Side-chain swaps in a minibinder against an Aerococcus CHAP domain-containing protein

The surface this binder covers on its target, a CHAP domain-containing protein from Aerococcus, is a helical patch of greasy and charged side chains bordered by loops and strands. The 69-residue binder meets it mainly with its third and fourth helices. All structures and binding effects here are computed, not measured, and may be mistaken.

Target: MKGDIFALTDYERDLYQKMFKAKGIMGTYNFPVKDYDWQKNIKESYGYYWDQENKEKVASDGTLIKIPAGKTVNSIVLGKVREVDGNRLVIESKDFTVVEYDNLDAISVQVGQTVNIGDAVAKTSGQGLYIRMFDGKKNPIDPKIVMFYEGKINPNNNAVNNATGTAILDTYDSIPGGSFPPPDPNFVAGNNTAVAGQCTWYVINRLTQLGVHVPQPMGNGGEWWIYGQKYGLPVSRTAKAGTAISFPPGVAWSDATYGHVAFVEKVGDNGEIYISEMNVKGPFVISYRTLPADVAAQCYYIDFGL

Starting binder: SPIERVARRFQATDDEDGLMAIFREVEAMVASPDYTIEEKGTLAIIAYRIMRKAGRDGPDVAMSLFLNS

In silico complex, binder last:
Amino acid sequence: MKGDIFALTDYERDLYQKMFKAKGIMGTYNFPVKDYDWQKNIKESYGYYWDQENKEKVASDGTLIKIPAGKTVNSIVLGKVREVDGNRLVIESKDFTVVEYDNLDAISVQVGQTVNIGDAVAKTSGQGLYIRMFDGKKNPIDPKIVMFYEGKINPNNNAVNNATGTAILDTYDSIPGGSFPPPDPNFVAGNNTAVAGQCTWYVINRLTQLGVHVPQPMGNGGEWWIYGQKYGLPVSRTAKAGTAISFPPGVAWSDATYGHVAFVEKVGDNGEIYISEMNVKGPFVISYRTLPADVAAQCYYIDFGL
Amino acid sequence: SPIERVARRFQATDDEDGLMAIFREVEAMVASPDYTIEEKGTLAIIAYRIMRKAGRDGPDVAMSLFLNS
């Protein structure tokens, strides 16, 4: 089920991986190329991604990672090689998880061979490592859910893990017909009491840049709708451009403890919404998502008078 | 899918009685042979989210539910 189960927060992905490790299903799963920062080199993400060349949201069953040629590719599963076809390799685990590697060079295993986790199976070609995974019912799954993080989990990270179902727009000019000036990454509201680099801090800056007053505190991202009501601001379940969108904890893959908050840049003709936000790709990083209408309906919208 | 429907009901539910009813449904789904191990992992994360929204100990509940499946 591509991209519509839910996106995991970093904490939830760590918990998921810990559960699989504790049950003996997942050993020392890593990204197939050791000592490589794959998270910063994603060119195509499972679920949906923004195709900058064609200016469109594209569905994807796999994840393409930009990697130099000649790196060793290791198996991430204990399994049996099912297919070898030129530069493509398919391995089925004992748990019937299927891993497909594509754009390989120098494949060093053959059909019927048993491979262990960490066994070298190929080299990277320089065309990017393309990974698809399938569950025991042959449904596509997000490869990133099983690829182990090399870094530590940041418990203060309010960012939604955008691993499934949501396109990330790289710039403001990627939002067709936007109604507002682009976010100014250097604008800081003088009265901003939120923690710098967090989603809350960004939205206060964004709203203030656009000329409205934001009363404070507004709480954690998931609490903005509660505080909005306490201050007597209009709070709605209906998306509207120029409002703050509050994600209750766990809604739309928001942080399971703190939730999230973003700014609604535009509402599309089919009810999808285009949002700008911070701390999804890291602290201080402004990024964009498109949310489907049914996801948008699960959030709250706070109107500051724009 | 049944998993998607349960996740959406959870997201729309704020009261403890409603959350616990959804949790019992998730618990039954994890016990069912009809779901893959990956789907059971997803269901365990949904159980974690339900417990956190209900103000309970989510991580230990999810771990216990998954290990006993």

Each step makes one or more swaps in the reference, the best binder so far.

Problem 1. Binder I37, in helix 3, rests against target F20, K23 and I25. What does I37W do?

Solution. It is predicted to weaken binding, and no reliable pose emerges. Tryptophan may be too bulky here.

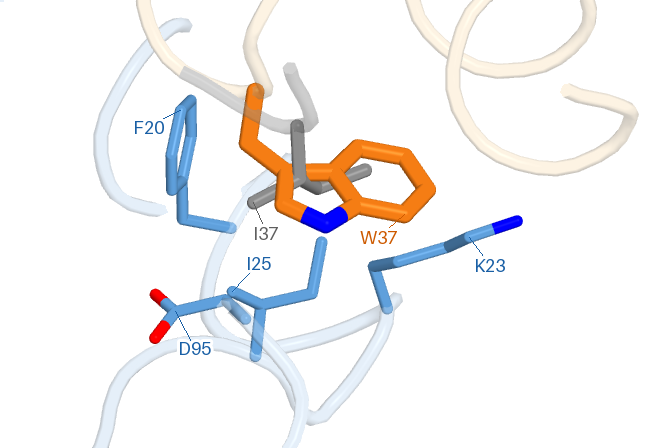
I37W near target F20, K23 and I25, with the old side chain gray, the new one orange and target residues blue. Dashes in these pictures mark polar contacts in a single prediction; the text counts only contacts that most of the models share.

Problem 2. Binder Q11, in helix 1, has no steady contact. The backbone of loop residue D34 hydrogen-bonds to target K137, while R49, in helix 3, bonds to the target's A7 backbone and forms a salt bridge with its E12. How do Q11S, D34S and R49M fare together?

Solution. Predicted affinity decreases sharply, and the binder's placement becomes uncertain. Methionine cannot make arginine's polar bonds, but no single swap can be blamed.

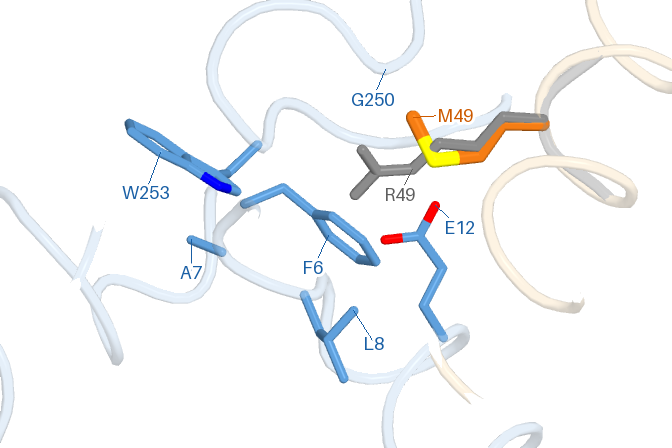
R49M with target F6, A7, L8 and E12.

Problem 3. Binder T36, in the loop before helix 3, touches target D135, G136 and K137. What follows from T36S?

Solution. The calculation disfavors it and finds no dependable pose. Serine keeps the hydroxyl, so the missing methyl may supply packing or steady the loop.

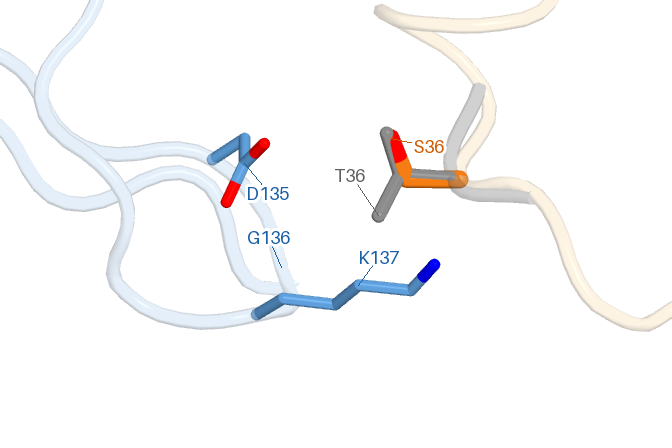
T36S beside target D135, G136 and K137.

Problem 4. How does R49Q alone compare, given arginine's bonds to target A7 and E12?

Solution. The variant is expected to be a weaker binder, with no trustworthy pose. Glutamine can donate hydrogen bonds, but probably lacks the reach and charge to bridge both partners.

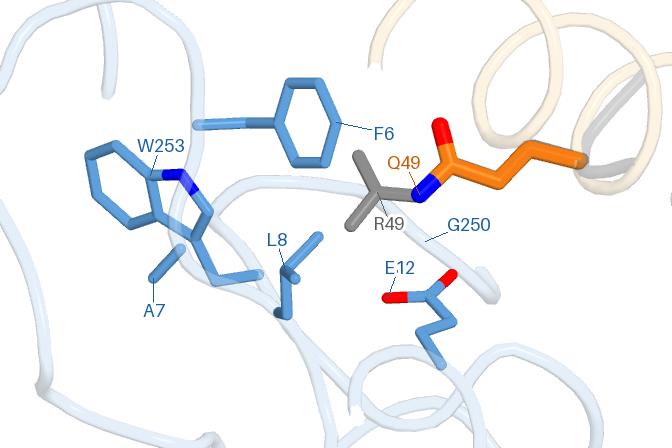
R49Q with target F6, A7, L8 and E12.

Problem 5. In helix 3, binder I46 touches target F6, and binder Y48 lies on target Y11, E12 and L15. Binder L67, in helix 4, meets target A22 and K23. What about I46P, Y48L and L67F together?

Solution. The modelled interface deteriorates greatly and its geometry is unresolved. Proline within a helix is a natural suspect, though the swaps are not separated.

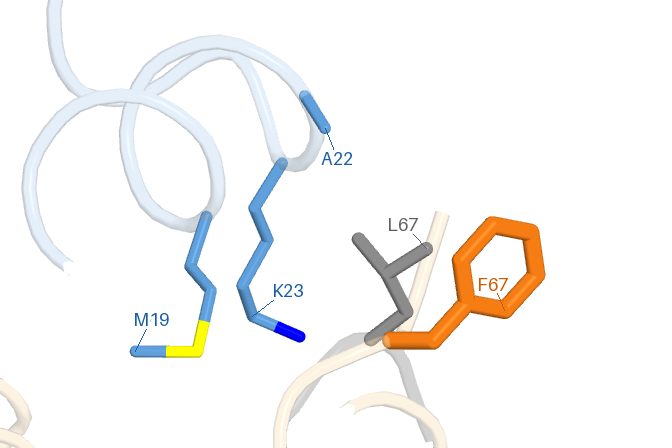
L67F near target M19, A22 and K23.

Problem 6. S1, at the binder's tip, has no lasting target contact. What is the effect of S1W?

Solution. Predicted affinity decreases, and the docking becomes unreliable. The contacts do not explain this. The starting pose may simply be easy to upset, which calls for caution with the explanations so far.

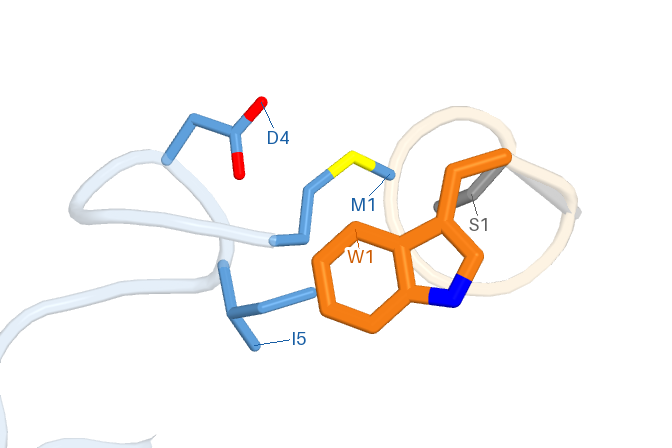
S1W near target M1, D4 and I5.

Problem 7. What if I37K puts a charge where isoleucine meets target F20, K23 and I25?

Solution. This is predicted to weaken binding greatly, leaving no credible pose. Lysine would face greasy side chains and another positive charge. With tryptophan also disfavored, the site seems to suit a compact hydrophobe.

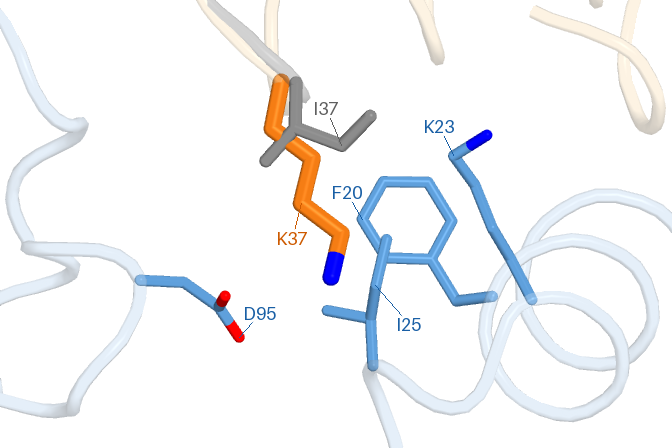
I37K with target F20, K23, I25 and D95.

Problem 8. Binder M63, in helix 4, lies against target K18 and M19. How does M63G fare?

Solution. It is disfavored by the calculation, which cannot place the binder firmly. Glycine removes the packing side chain and may loosen the helix.

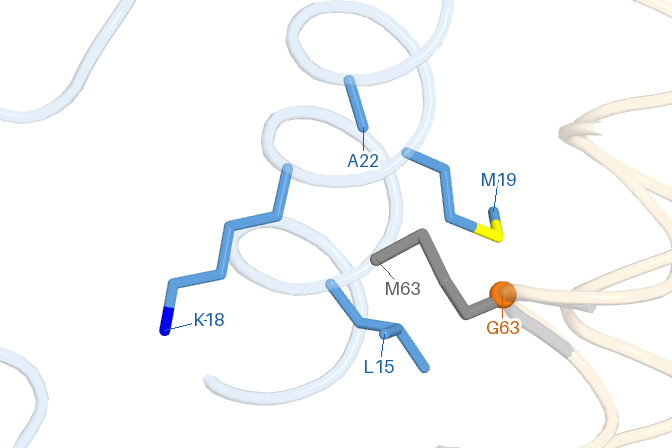
M63G beside target L15, K18, M19 and A22.

Problem 9. What happens when R49Y offers target A7 and E12 a phenol in place of arginine?

Solution. A much weaker binder is expected, and its pose is unsettled. A rigid, neutral ring presumably cannot reproduce arginine's bonds.

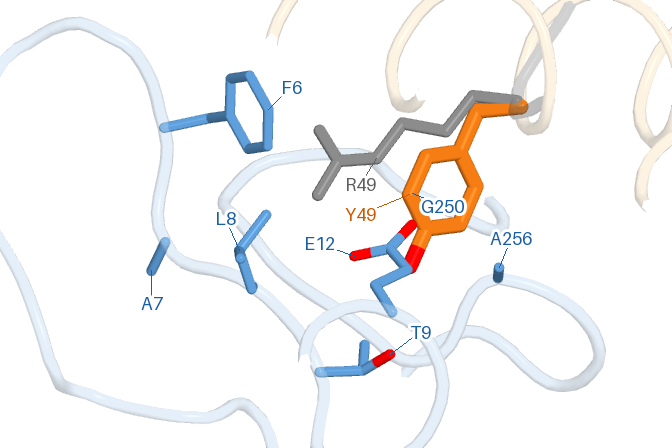
R49Y with target F6, A7, L8 and E12.

Problem 10. Binder E4, in helix 1, has no steady contact, D34 bonds through its backbone to target K137, and G41, in helix 3, only grazes target Y16, M19 and F20. What do E4D, D34H and G41R do together?

Solution. Predicted affinity decreases steeply, without a convincing pose. Arginine may not fit where glycine lets the helix sit close, but the other swaps could contribute.

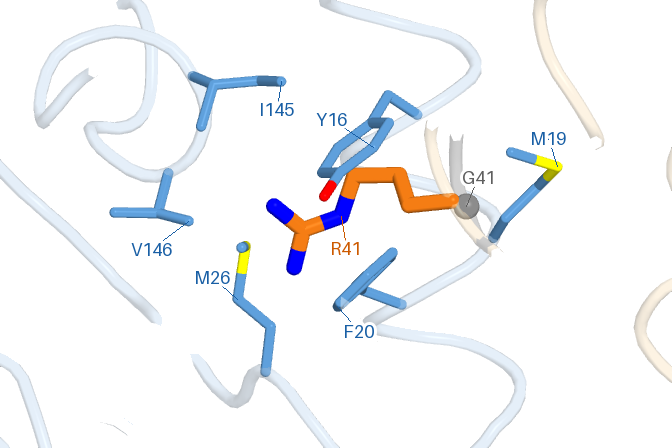
G41R near target Y16, M19 and F20.

Problem 11. Binder E38, in helix 3, hydrogen-bonds to target T97 and lies against target D135. What does E38W do?

Solution. The modelled interface improves, and this variant becomes the reference. In a shifted pose, W38 nestles among target Y16, F20, T97, M133, D135, I141 and V146. It still hydrogen-bonds to T97, and its backbone bonds to Y16. Binder T36 also gains a bond to target D135. The indole probably fills a largely hydrophobic pocket while removing a negative charge beside an aspartate.

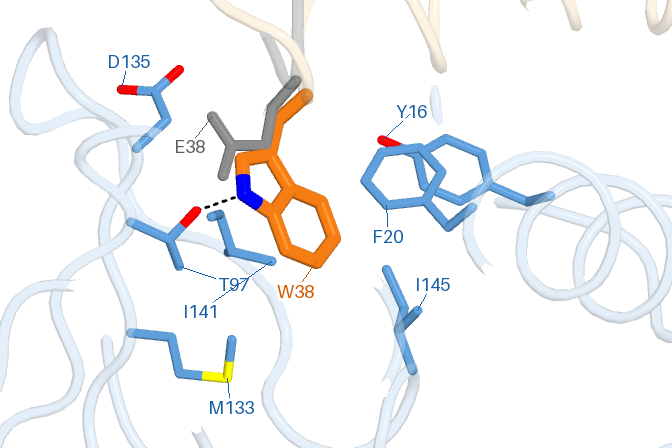
E38W among target Y16, F20, T97, M133, D135 and I141.

Problem 12. In the present reference, binder E4 touches target F6. What follows from E4W?

Solution. It is predicted to strengthen binding greatly and joins W38 in the reference. W4 lies on target D4, I5 and F6 and hydrogen-bonds to that aspartate. The pose moves, with binder I45, I46 and R49 coming against target F6. The large ring likely completes a hydrophobic cluster around this phenylalanine.

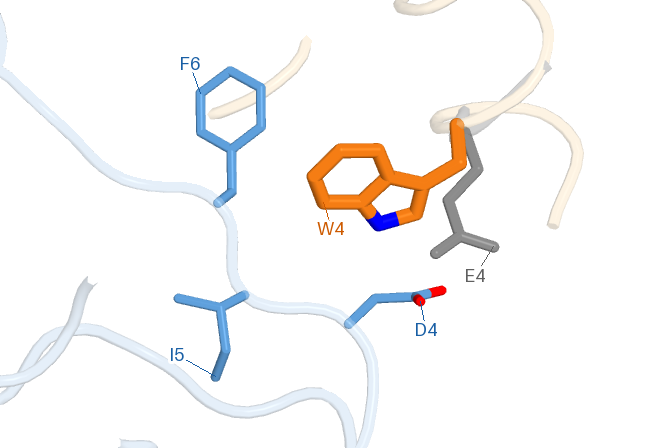
E4W with target D4, I5 and F6.

Problem 13. Binder R49 now touches target F6 as well as bonding to A7 and E12. How does R49K, which preserves the charge, compare?

Solution. The calculation strongly disfavors it. K49 keeps the salt bridge to target E12 but loses the A7 bond and F6 contact. The binder shifts, and its D34 and T36 lose their bonds to target K137 and D135. Charge alone seems insufficient: arginine's flat guanidinium can engage several partners at once.

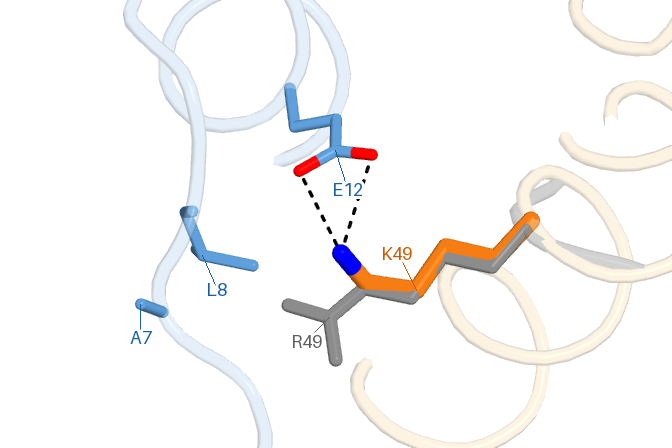
R49K near target A7, L8 and E12.

Problem 14. In helix 4, binder P59 touches target Y11, M63 touches target K18 and M19, and F66 covers target M19, F20, K23 and I25. What about P59A, M63L and F66L together?

Solution. Predicted affinity increases, so all three enter the reference. The pose adjusts, putting A59 on target L15, L63 on target M19, and L66 on target M19, F20 and K23. The backbone bond from position 66 to target K23 survives, while that from binder S69 is lost. Alanine and leucine suit helices and may seat this one better, but the contacts show no obvious gain, and no swap can be credited alone.

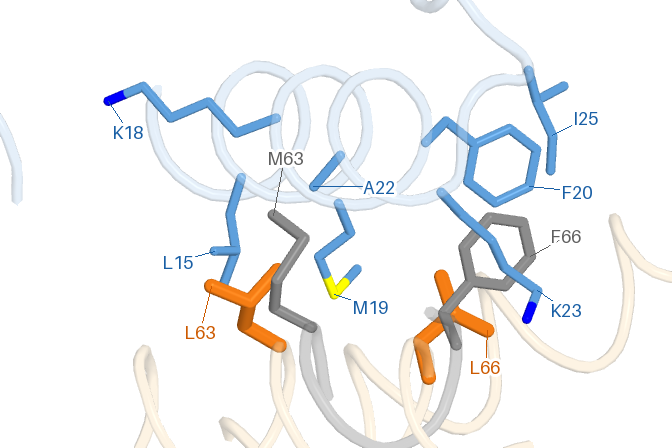
F66L and M63L with target L15, K18, M19, F20 and K23.

Problem 15. With binder R49 still engaging target F6, A7 and E12, what is the effect of R49F?

Solution. The modelled interface deteriorates markedly. F49 finds no stable contact, and in the altered pose binder W4 leaves target D4 and F6. An aromatic neighbor apparently cannot make up for the lost polar bonds.

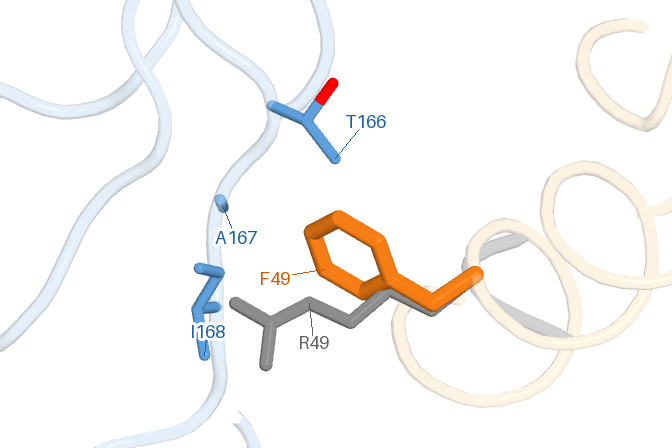
R49F with target T166, A167 and I168.

Problem 16. Binder I45, in helix 3, sits among target F6, L8, E12, L15, Y16 and M19. How does I45V fare?

Solution. It is expected to be a weaker binder. The pose shifts, and V45 no longer reaches target L15 or M19, although binder W4 gains a hydrogen bond to target D4. The shorter side chain probably underfills the site.

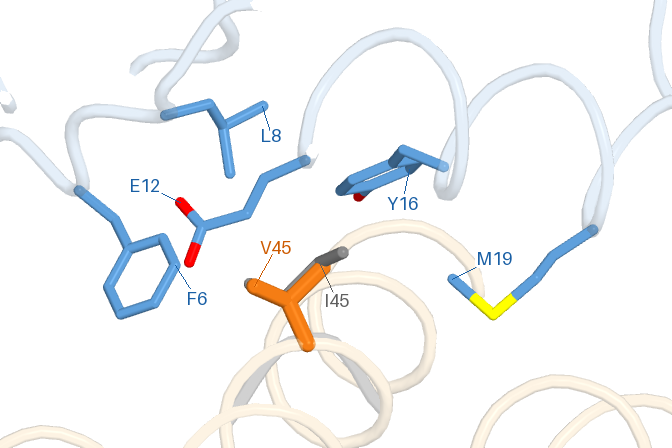
I45V among target F6, L8, E12, Y16 and M19.

Problem 17. What does R49L do to the binder's contacts with target F6, A7 and E12?

Solution. It is predicted to weaken binding severely. L49 merely brushes target E12. As the binder moves, its W4 loses target D4 and F6, and its I45 loses target L8. Arginine's bonds seem to hold the neighboring hydrophobic contacts in register.

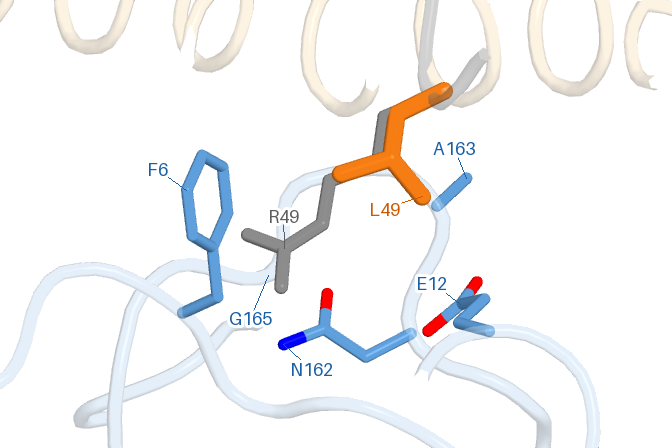
R49L with target F6, E12 and N162.

The best design carries E4W, E38W, P59A, M63L and F66L. It is expected to be a much stronger binder than the start, and its interface is modelled with confidence.

Final binder: SPIWRVARRFQATDDEDGLMAIFREVEAMVASPDYTIWEKGTLAIIAYRIMRKAGRDGADVALSLLLNS

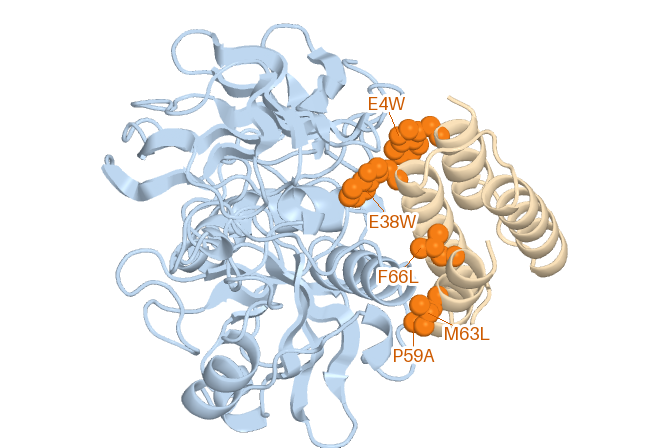
The whole final complex, with the target pale blue, the binder pale orange and the changed side chains as orange spheres.

The predictions favor two tryptophans on the binder: W38 in the pocket lined by target Y16, F20 and M133, and W4 over the target loop bearing F6. They favor arginine at binder position 49, linking the target's A7 backbone and E12, over every replacement tried. Isoleucine is preferred at binder positions 37 and 45 on the greasy helical patch, and threonine at 36 beside target D135. In helix 4, A59, L63 and L66 are favored as a set.

The calculations argue against charge or extra bulk at binder position 37, trimming 36 or 45, glycine at 63, and tryptophan at 1. Proline at 46 and arginine at 41 also look risky, though each is tested only alongside other swaps.